The target was NGG1p interacting factor NIF3 from the Microgenomates group; the sequence used may be one domain of it.

Target sequence: MKYKLCIFAPDNPKMIERLIDVASQAGAGVMGKYSHCAFITKGVGTWKSEKGAHPFIGKVGETSTETEVKIEMICFTDSITDVVRAIREVHPYEEPAIDFWKLEE

Starting binder, a minibinder and the first incumbent: SRREEIRDRARRPVNALIAIGAEEAELRELRRRVAEEDDGSKRVAFGTIRELMRAAAAANPGDEFISRVHEHIEANLDELERRL

Folding the sequences together gives this model.
Amino acid sequence: MKYKLCIFAPDNPKMIERLIDVASQAGAGVMGKYSHCAFITKGVGTWKSEKGAHPFIGKVGETSTETEVKIEMICFTDSITDVVRAIREVHPYEEPAIDFWKLEE
Amino acid sequence: SRREEIRDRARRPVNALIAIGAEEAELRELRRRVAEEDDGSKRVAFGTIRELMRAAAAANPGDEFISRVHEHIEANLDELERRL
Repeated sequence: MKYKLCIFAPDNPKMIERLIDVASQAGAGVMGKYSHCAFITKGVGTWKSEKGAHPFIGKVGETSTETEVKIEMICFTDSITDVVRAIREVHPYEEPAIDFWKLEE
Repeated sequence: SRREEIRDRARRPVNALIAIGAEEAELRELRRRVAEEDDGSKRVAFGTIRELMRAAAAANPGDEFISRVHEHIEANLDELERRL
């Protein structure tokens, strides 16, 4: 049983490399004899930081628009908890978007 | 707890240094210091983080991403120091 894992992050090469590395060392992106397997999509993220937030970028009360990446990796169900934890340990966002959903076969 | 919350929040400024290519040994030491119970050790780590970001911003004038990260780190550390 596998998940598709999605990590949203700043469009910064060093950050992208680090996130893939910790996720793969915890079990994501492993396909046969290959590790660190990921697909990276560049895009634009938007958000509004509400009262009490401590945003990595942006100001409370304002809508933010930033270039971001979506990092997609495959992850087996027995590794997902460890993978999510590893990503959170190095991610700079207060509330990083880390989504996963089950894959059919 | 308040101690765990401060520790977890202090990790984010350290993690932001990844964006400017900070050495892994340096990041490991900073993570260790911000996790210690001693507020003096945390304040030393915060000072080091500020110095690294200021040097990166000075070396990259006009880099908007580095400038925004620098501003964010300064603000985050100011708030954390008030809570110590």

All structures and binding outcomes described here were computed by a structure prediction model; none was measured.

## F65→Q

After F65→Q, the binder was predicted to bind more loosely. F65 sat on helix 4 of the binder, its aromatic ring resting against P10, N12 and I57 of the target. With Q65 the model settled on no trustworthy placement, so the replacement contacts could not be read. A plausible reason is that glutamine, polar and without a ring, was a poor substitute beside the nonpolar P10 and I57. The incumbent kept F65.

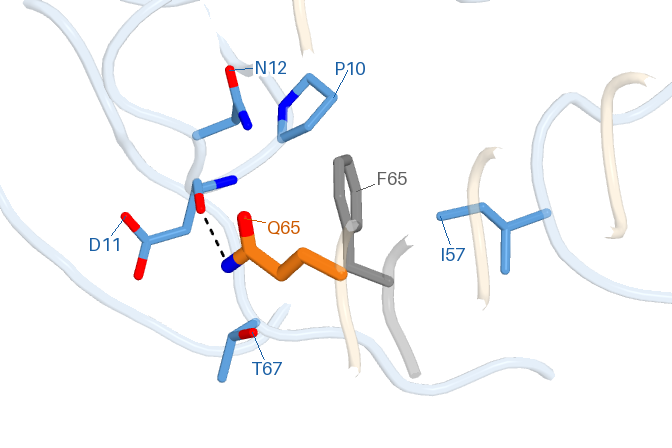
Close-up of F65→Q, with the old side chain in gray, the new one in orange and target residues P10, D11, N12, I57 and T67 in blue. Here and below, any dashes link polar atoms that lie close in one sampled model; the text goes by what most predictions agree on, which may be fewer bonds.

## N15→D

Carrying N15→D, the binder was, in relation to the incumbent, predicted to be severely impaired in binding. N15 lay on helix 1, where its side chain hydrogen-bonded to the target backbone at E89, V90 and H91 and also rested against V90. The mutant gave no dependable pose. Aspartate is close to asparagine in size but carries a negative charge, which probably suited this stretch poorly, with the acidic E89 close by. N15 was retained.

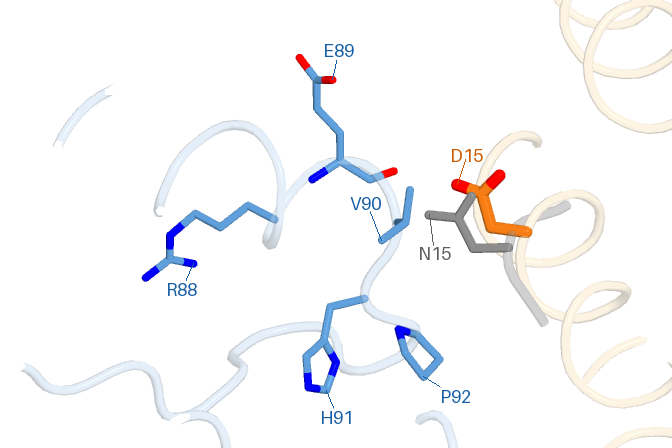
Close-up of N15→D, with target residues R88, E89, V90, H91 and P92.

## H72→S

H72→S was likely an improvement. H72, on helix 4, had hydrogen-bonded through its side chain to the backbone of target residues P55 and F56 while its ring lay against both. S72 kept the hydrogen bonds and gave up the ring contact. Nearby, R68 now lay against E66, V69 reached I57, and E71 formed a salt bridge with K59. Serine's smaller side chain may have let helix 4 sit better while still meeting the polar backbone. The mutation was carried forward, and S72 became part of the incumbent.

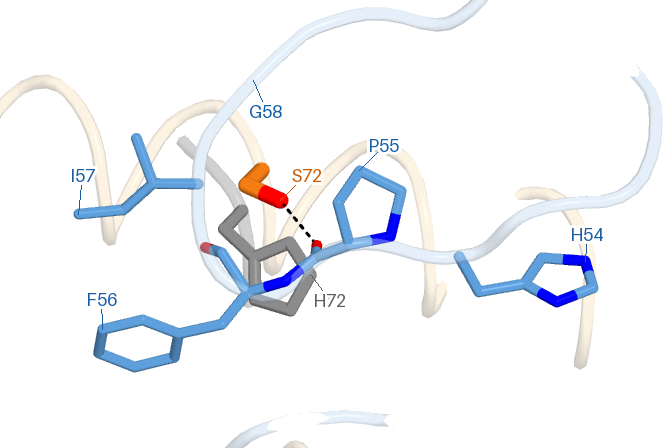
Close-up of H72→S, with target residues H54, P55, F56, I57 and G58.

## E24→R

In the event of E24→R, affinity for the target would probably decrease sharply. E24, on helix 2, formed a salt bridge with the target's R18. The mutation replaced that acid with a base, and the model found no reliable pose for R24. The likeliest explanation is charge: an attraction to R18 was exchanged for a repulsion. E24 stayed in the incumbent.

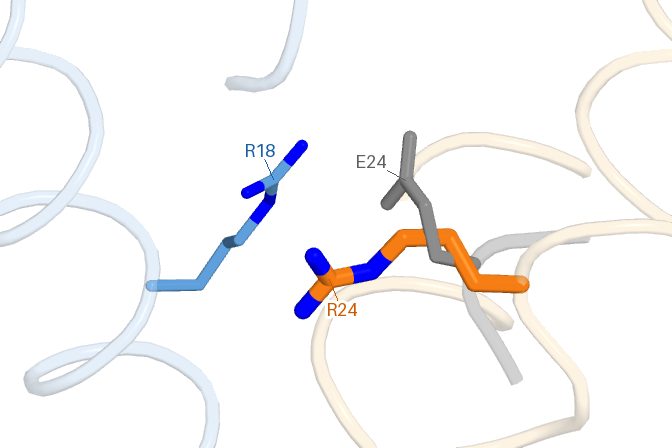
Close-up of E24→R, with target residue R18.

## R9→T + R31→N

The next mutant carried R9→T + R31→N, and it was predicted to underperform the incumbent in binding the target by a wide margin. R9, on helix 1, had hydrogen-bonded to the target's H54 and lain against it; R31, on helix 2, made only slight contact with E89 and V90. Neither new side chain was placed with confidence. Threonine is much shorter than arginine, so the contact with H54 may have been lost, but the two mutations came together and their shares cannot be separated. Neither was adopted.

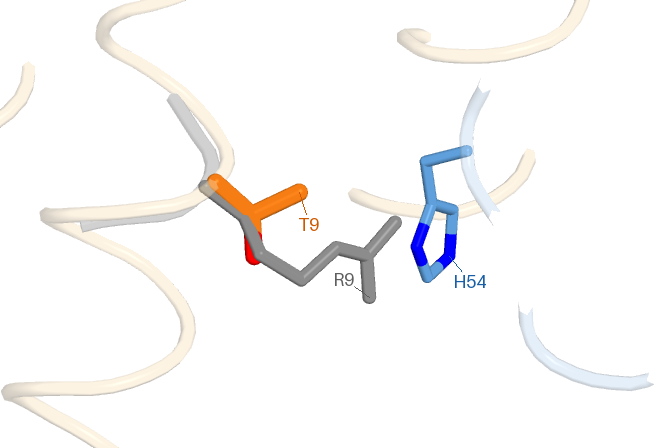
Close-up of R9→T, with target residue H54.

## A16→T + N76→V

After A16→T + N76→V, the binder was predicted to bind more loosely. On helix 1, A16 touched the target's F56, and T16 still did. On helix 4, N76 had lain against H54 and used its side chain to hydrogen-bond to the backbone of P55; V76 held no lasting contact with the target. Contacts from R68 to E66, E71 to K59 and E79 to H54 disappeared as well. Valine's side chain cannot hydrogen-bond, which may account for part of the predicted loss, though the pair was never split. The incumbent stood.

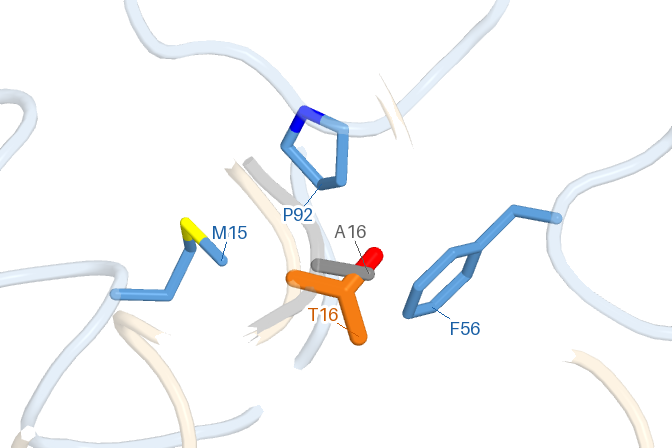
Close-up of A16→T, with target residues M15, F56 and P92.

## S41→A

Carrying S41→A, the binder was, in relation to the incumbent, predicted to be unchanged in binding. S41, on helix 3, had no lasting contact with the target, and neither did A41. The salt bridge from E71 to K59 and the contact of N76 with H54 were absent from this mutant, yet the predicted outcome held, so neither seemed decisive here. S41 was kept.

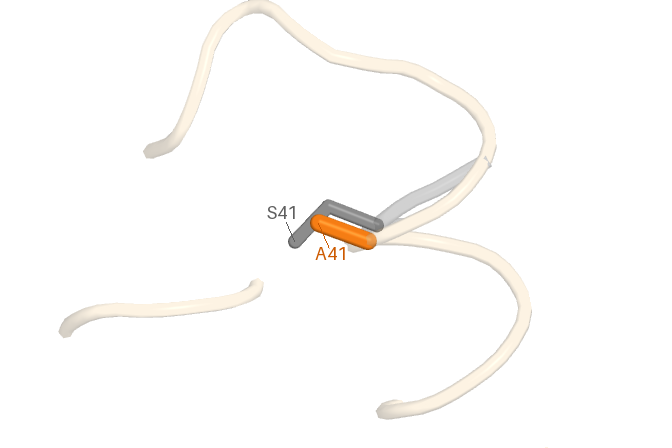
Close-up of S41→A, where no target residue is close enough to be drawn.

## A19→H

A19→H was likely a serious setback. A19, on helix 1, hydrogen-bonded through its own backbone to the target's N12. H19 preserved that bond and added contacts with P10, N12, M15, F56 and P92. Elsewhere, N15 lost its hydrogen bond to the backbone of H91 and its contact with that residue, and F65 lost F56. The large ring may have crowded its neighbors, so that more contact at one position came at the expense of others. The incumbent retained A19.

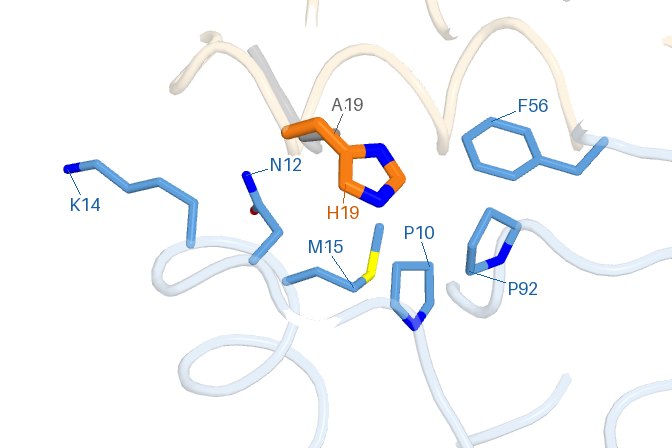
Close-up of A19→H, with target residues P10, N12, K14, M15, F56 and P92.

## P13→L + D39→A

In the event of P13→L + D39→A, affinity for the target would probably increase. P13 sat on helix 1 and D39 on helix 3; neither they nor their replacements held lasting contact with the target. The changes appeared elsewhere: R11 gained side-chain hydrogen bonds to the backbone of R88 and E89, and R12 a salt bridge with E94, while N76 lost its contacts with H54 and P55. Proline is generally a poor fit inside a helix, so its removal may have helped helix 1, but the mutations were made together and the credit cannot be assigned. Both were carried forward.

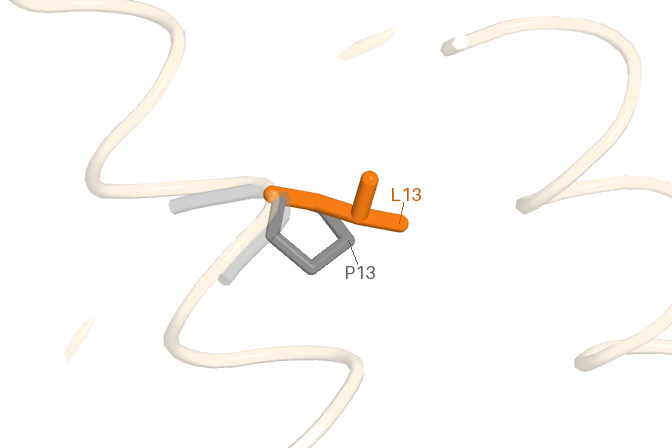
Close-up of P13→L, where no target residue is close enough to be drawn.

## R31→I

Next came the mutant carrying R31→I, which was predicted to underperform the incumbent in binding the target by a wide margin. R31, on helix 2, lay near the target's R18, a pairing of like charges, and I31 made no lasting contact. R11 exchanged its hydrogen bond to the backbone of R88 for a salt bridge with E89, R12 lost its salt bridge with E94, and F65 lost P10. Removing a like charge might have been expected to help, so the contacts do not readily explain the size of the predicted loss. R31 remained.

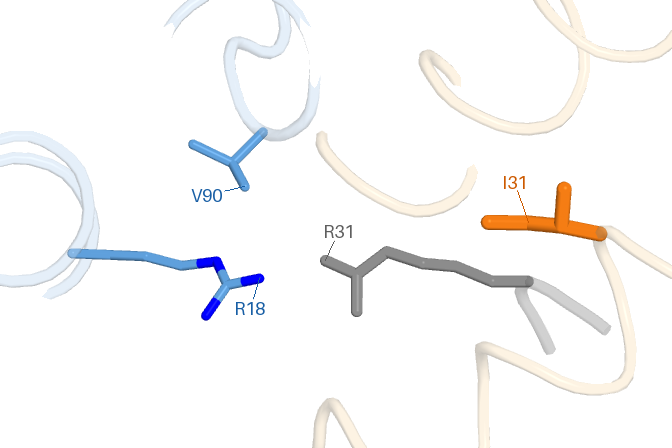
Close-up of R31→I, with target residues R18 and V90.

## V69→E

After V69→E, the binder was predicted to bind more loosely. V69, on helix 4, rested against the target's F56 and I57; E69 kept only F56. F65 lost its contacts with both of those residues, and R11 its hydrogen bond to the backbone of R88. New contacts formed from E5 to H54, R12 to P92 and L13 to F56, apparently without making up the difference. A negative charge was probably unwelcome beside two hydrophobic side chains. The incumbent kept V69.

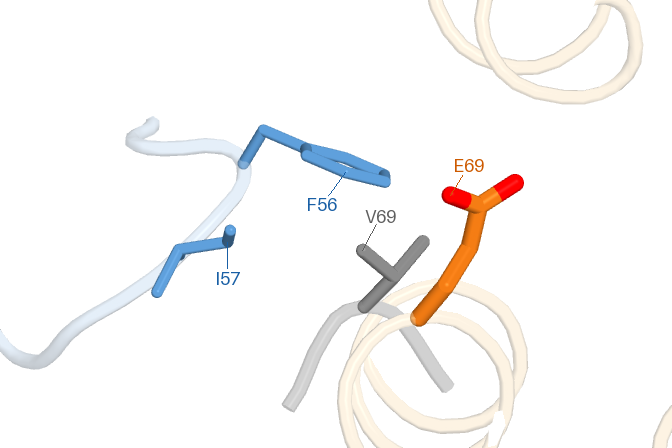
Close-up of V69→E, with target residues F56 and I57.

## R11→K + R68→N

Carrying R11→K + R68→N, the binder was, in relation to the incumbent, predicted to be unchanged in binding. On helix 1, R11 had hydrogen-bonded through its side chain to the backbone of R88 and E89; K11 instead formed a salt bridge with E89 and lay against it. On helix 4, R68 had paired with E66 and touched I57, whereas the shorter, uncharged N68 scarcely reached either. Lysine kept the positive charge near E89, which may have helped, but one mutation could also have masked the other. Neither was adopted.

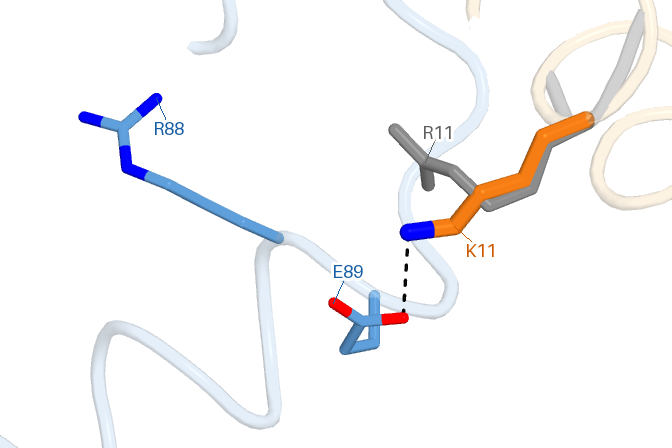
Close-up of R11→K, with target residues R88 and E89.

## A19→V

A19→V was likely an improvement. V19 kept the hydrogen bond from its backbone to the target's N12 and added side-chain contact with N12, M15 and F56. R12 also reached P92, N15 gained a hydrogen bond to the backbone of V90, and N76 regained one to the backbone of P55; R11 lost its bond to the backbone of E89. Valine probably offered M15 and F56 more hydrophobic surface than alanine, without the bulk of histidine. V19 joined the incumbent.

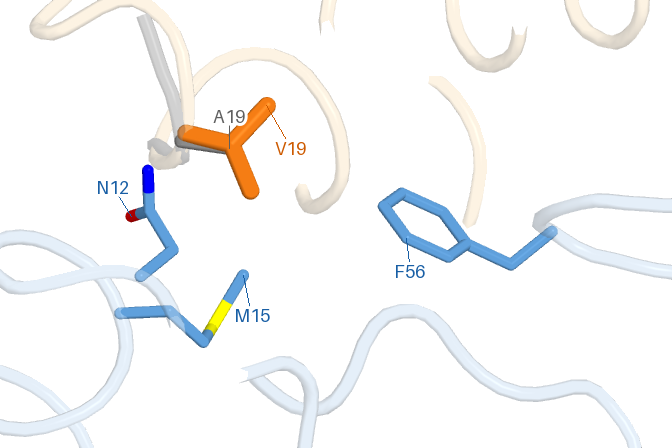
Close-up of A19→V, with target residues N12, M15 and F56.

## I73→V

In the event of I73→V, affinity for the target would probably stay put. I73 was on helix 4 but held no lasting contact with the target, and V73 held none either. The exchange was mild, one branched hydrophobic side chain for a slightly smaller one. The incumbent was left as it was.

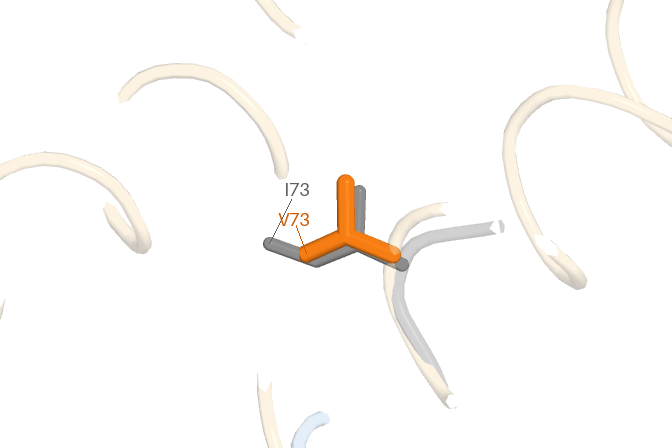
Close-up of I73→V, where no target residue is close enough to be drawn.

## S72→G

This mutant carried S72→G, and it was predicted to underperform the incumbent in binding the target. The side chain of S72 had hydrogen-bonded to the backbone of P55 and F56; G72 made only faint contact with F56. R12 also lost P92, and N15 lost its contacts with H91 and P92. Glycine has no side chain with which to replace serine's hydrogen bonds, the probable cause of the decline. S72 was retained.

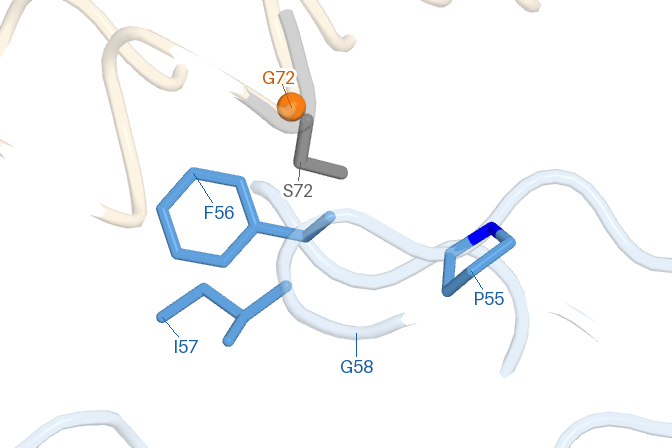
Close-up of S72→G, with target residues P55, F56, I57 and G58.

## E64→S

After E64→S, the binder was predicted to bind as before. E64, on helix 4, had no lasting contact with the target, nor did S64. Losing a negative charge there made no visible difference to the predicted interface. E64 stayed.

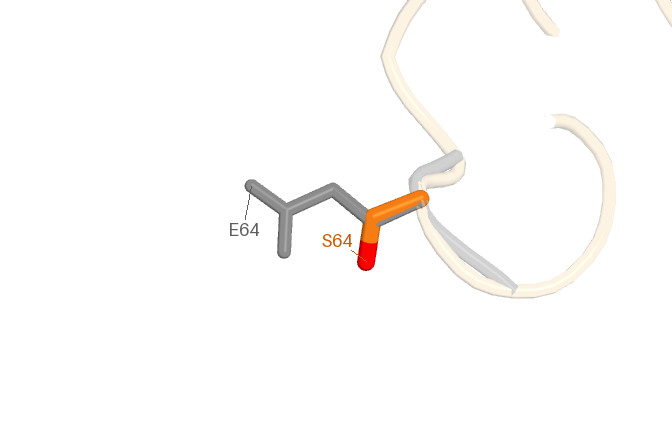
Close-up of E64→S, where no target residue is close enough to be drawn.

## L52→K

Carrying L52→K, the binder was, in relation to the incumbent, predicted to be unchanged in binding. Neither L52, on helix 3, nor K52 held lasting contact with the target. N76 gained contact with H54, while R12 lost P92 and N15 lost H91 and P92 as packing partners. Those same losses accompanied S72→G, so they alone probably do not explain that mutant's decline. L52 was kept.

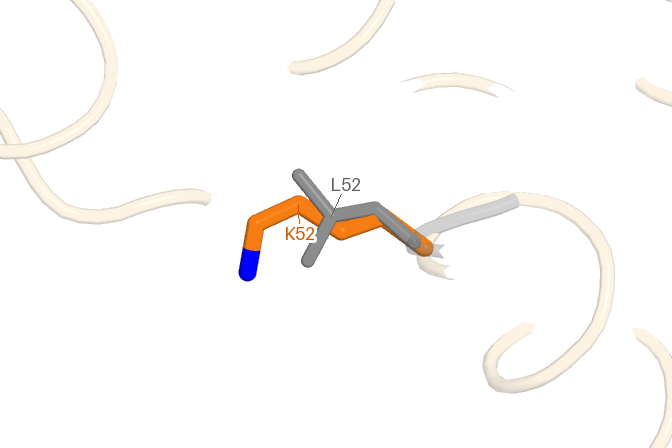
Close-up of L52→K, where no target residue is close enough to be drawn.

## Final design and what the target favors

The overall best design was the incumbent carrying H72→S, P13→L, D39→A and A19→V, predicted to bind far better than the starting binder.

Final binder: SRREEIRDRARRLVNALIVIGAEEAELRELRRRVAEEDAGSKRVAFGTIRELMRAAAAANPGDEFISRVHESIEANLDELERRL

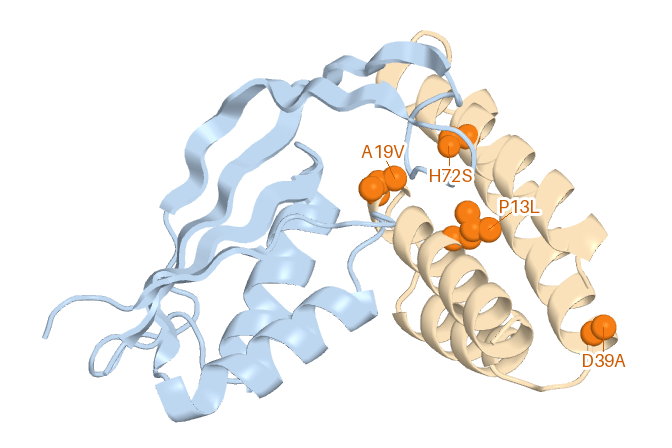
The whole final complex, with the target in pale blue, the binder in pale orange and the side chains that differ from the start as orange spheres.

The predictions favored a binder that met this target with helices 1 and 4, supported by charge on helix 2. On helix 1, position 15 called for a neutral, hydrogen-bonding asparagine facing the backbone of E89, V90 and H91; the acidic version was predicted to fare far worse. Position 19 favored a compact hydrophobic side chain near M15 and F56, with valine ahead of alanine and histidine well behind.

On helix 4, position 65 favored an aromatic ring against P10 and I57, and position 69 a hydrophobic side chain against F56 and I57. Position 72 wanted something small that could still hydrogen-bond to the backbone of P55 and F56: serine was predicted to do better than both histidine and glycine.

On helix 2, position 24 needed an acid opposite R18. R31 was best left alone, although the contacts did not show why.

Other lessons are less certain. R9 beside H54 and N76 beside P55 seemed worth keeping, but each was changed only alongside another residue. R11→K + R68→N was tolerated as a pair, and P13→L + D39→A was predicted to help as a pair; neither result says what a single mutation would do. The single mutations tested at positions 41, 52, 64 and 73, away from the target, changed little.

The predictions advised against placing a negative charge near E89 or against F56 and I57, a positive charge at position 24 facing R18, or a bulky ring at position 19. They also cautioned against judging a mutant by its added contacts alone, since histidine at position 19 gained several and was still predicted to bind far less well.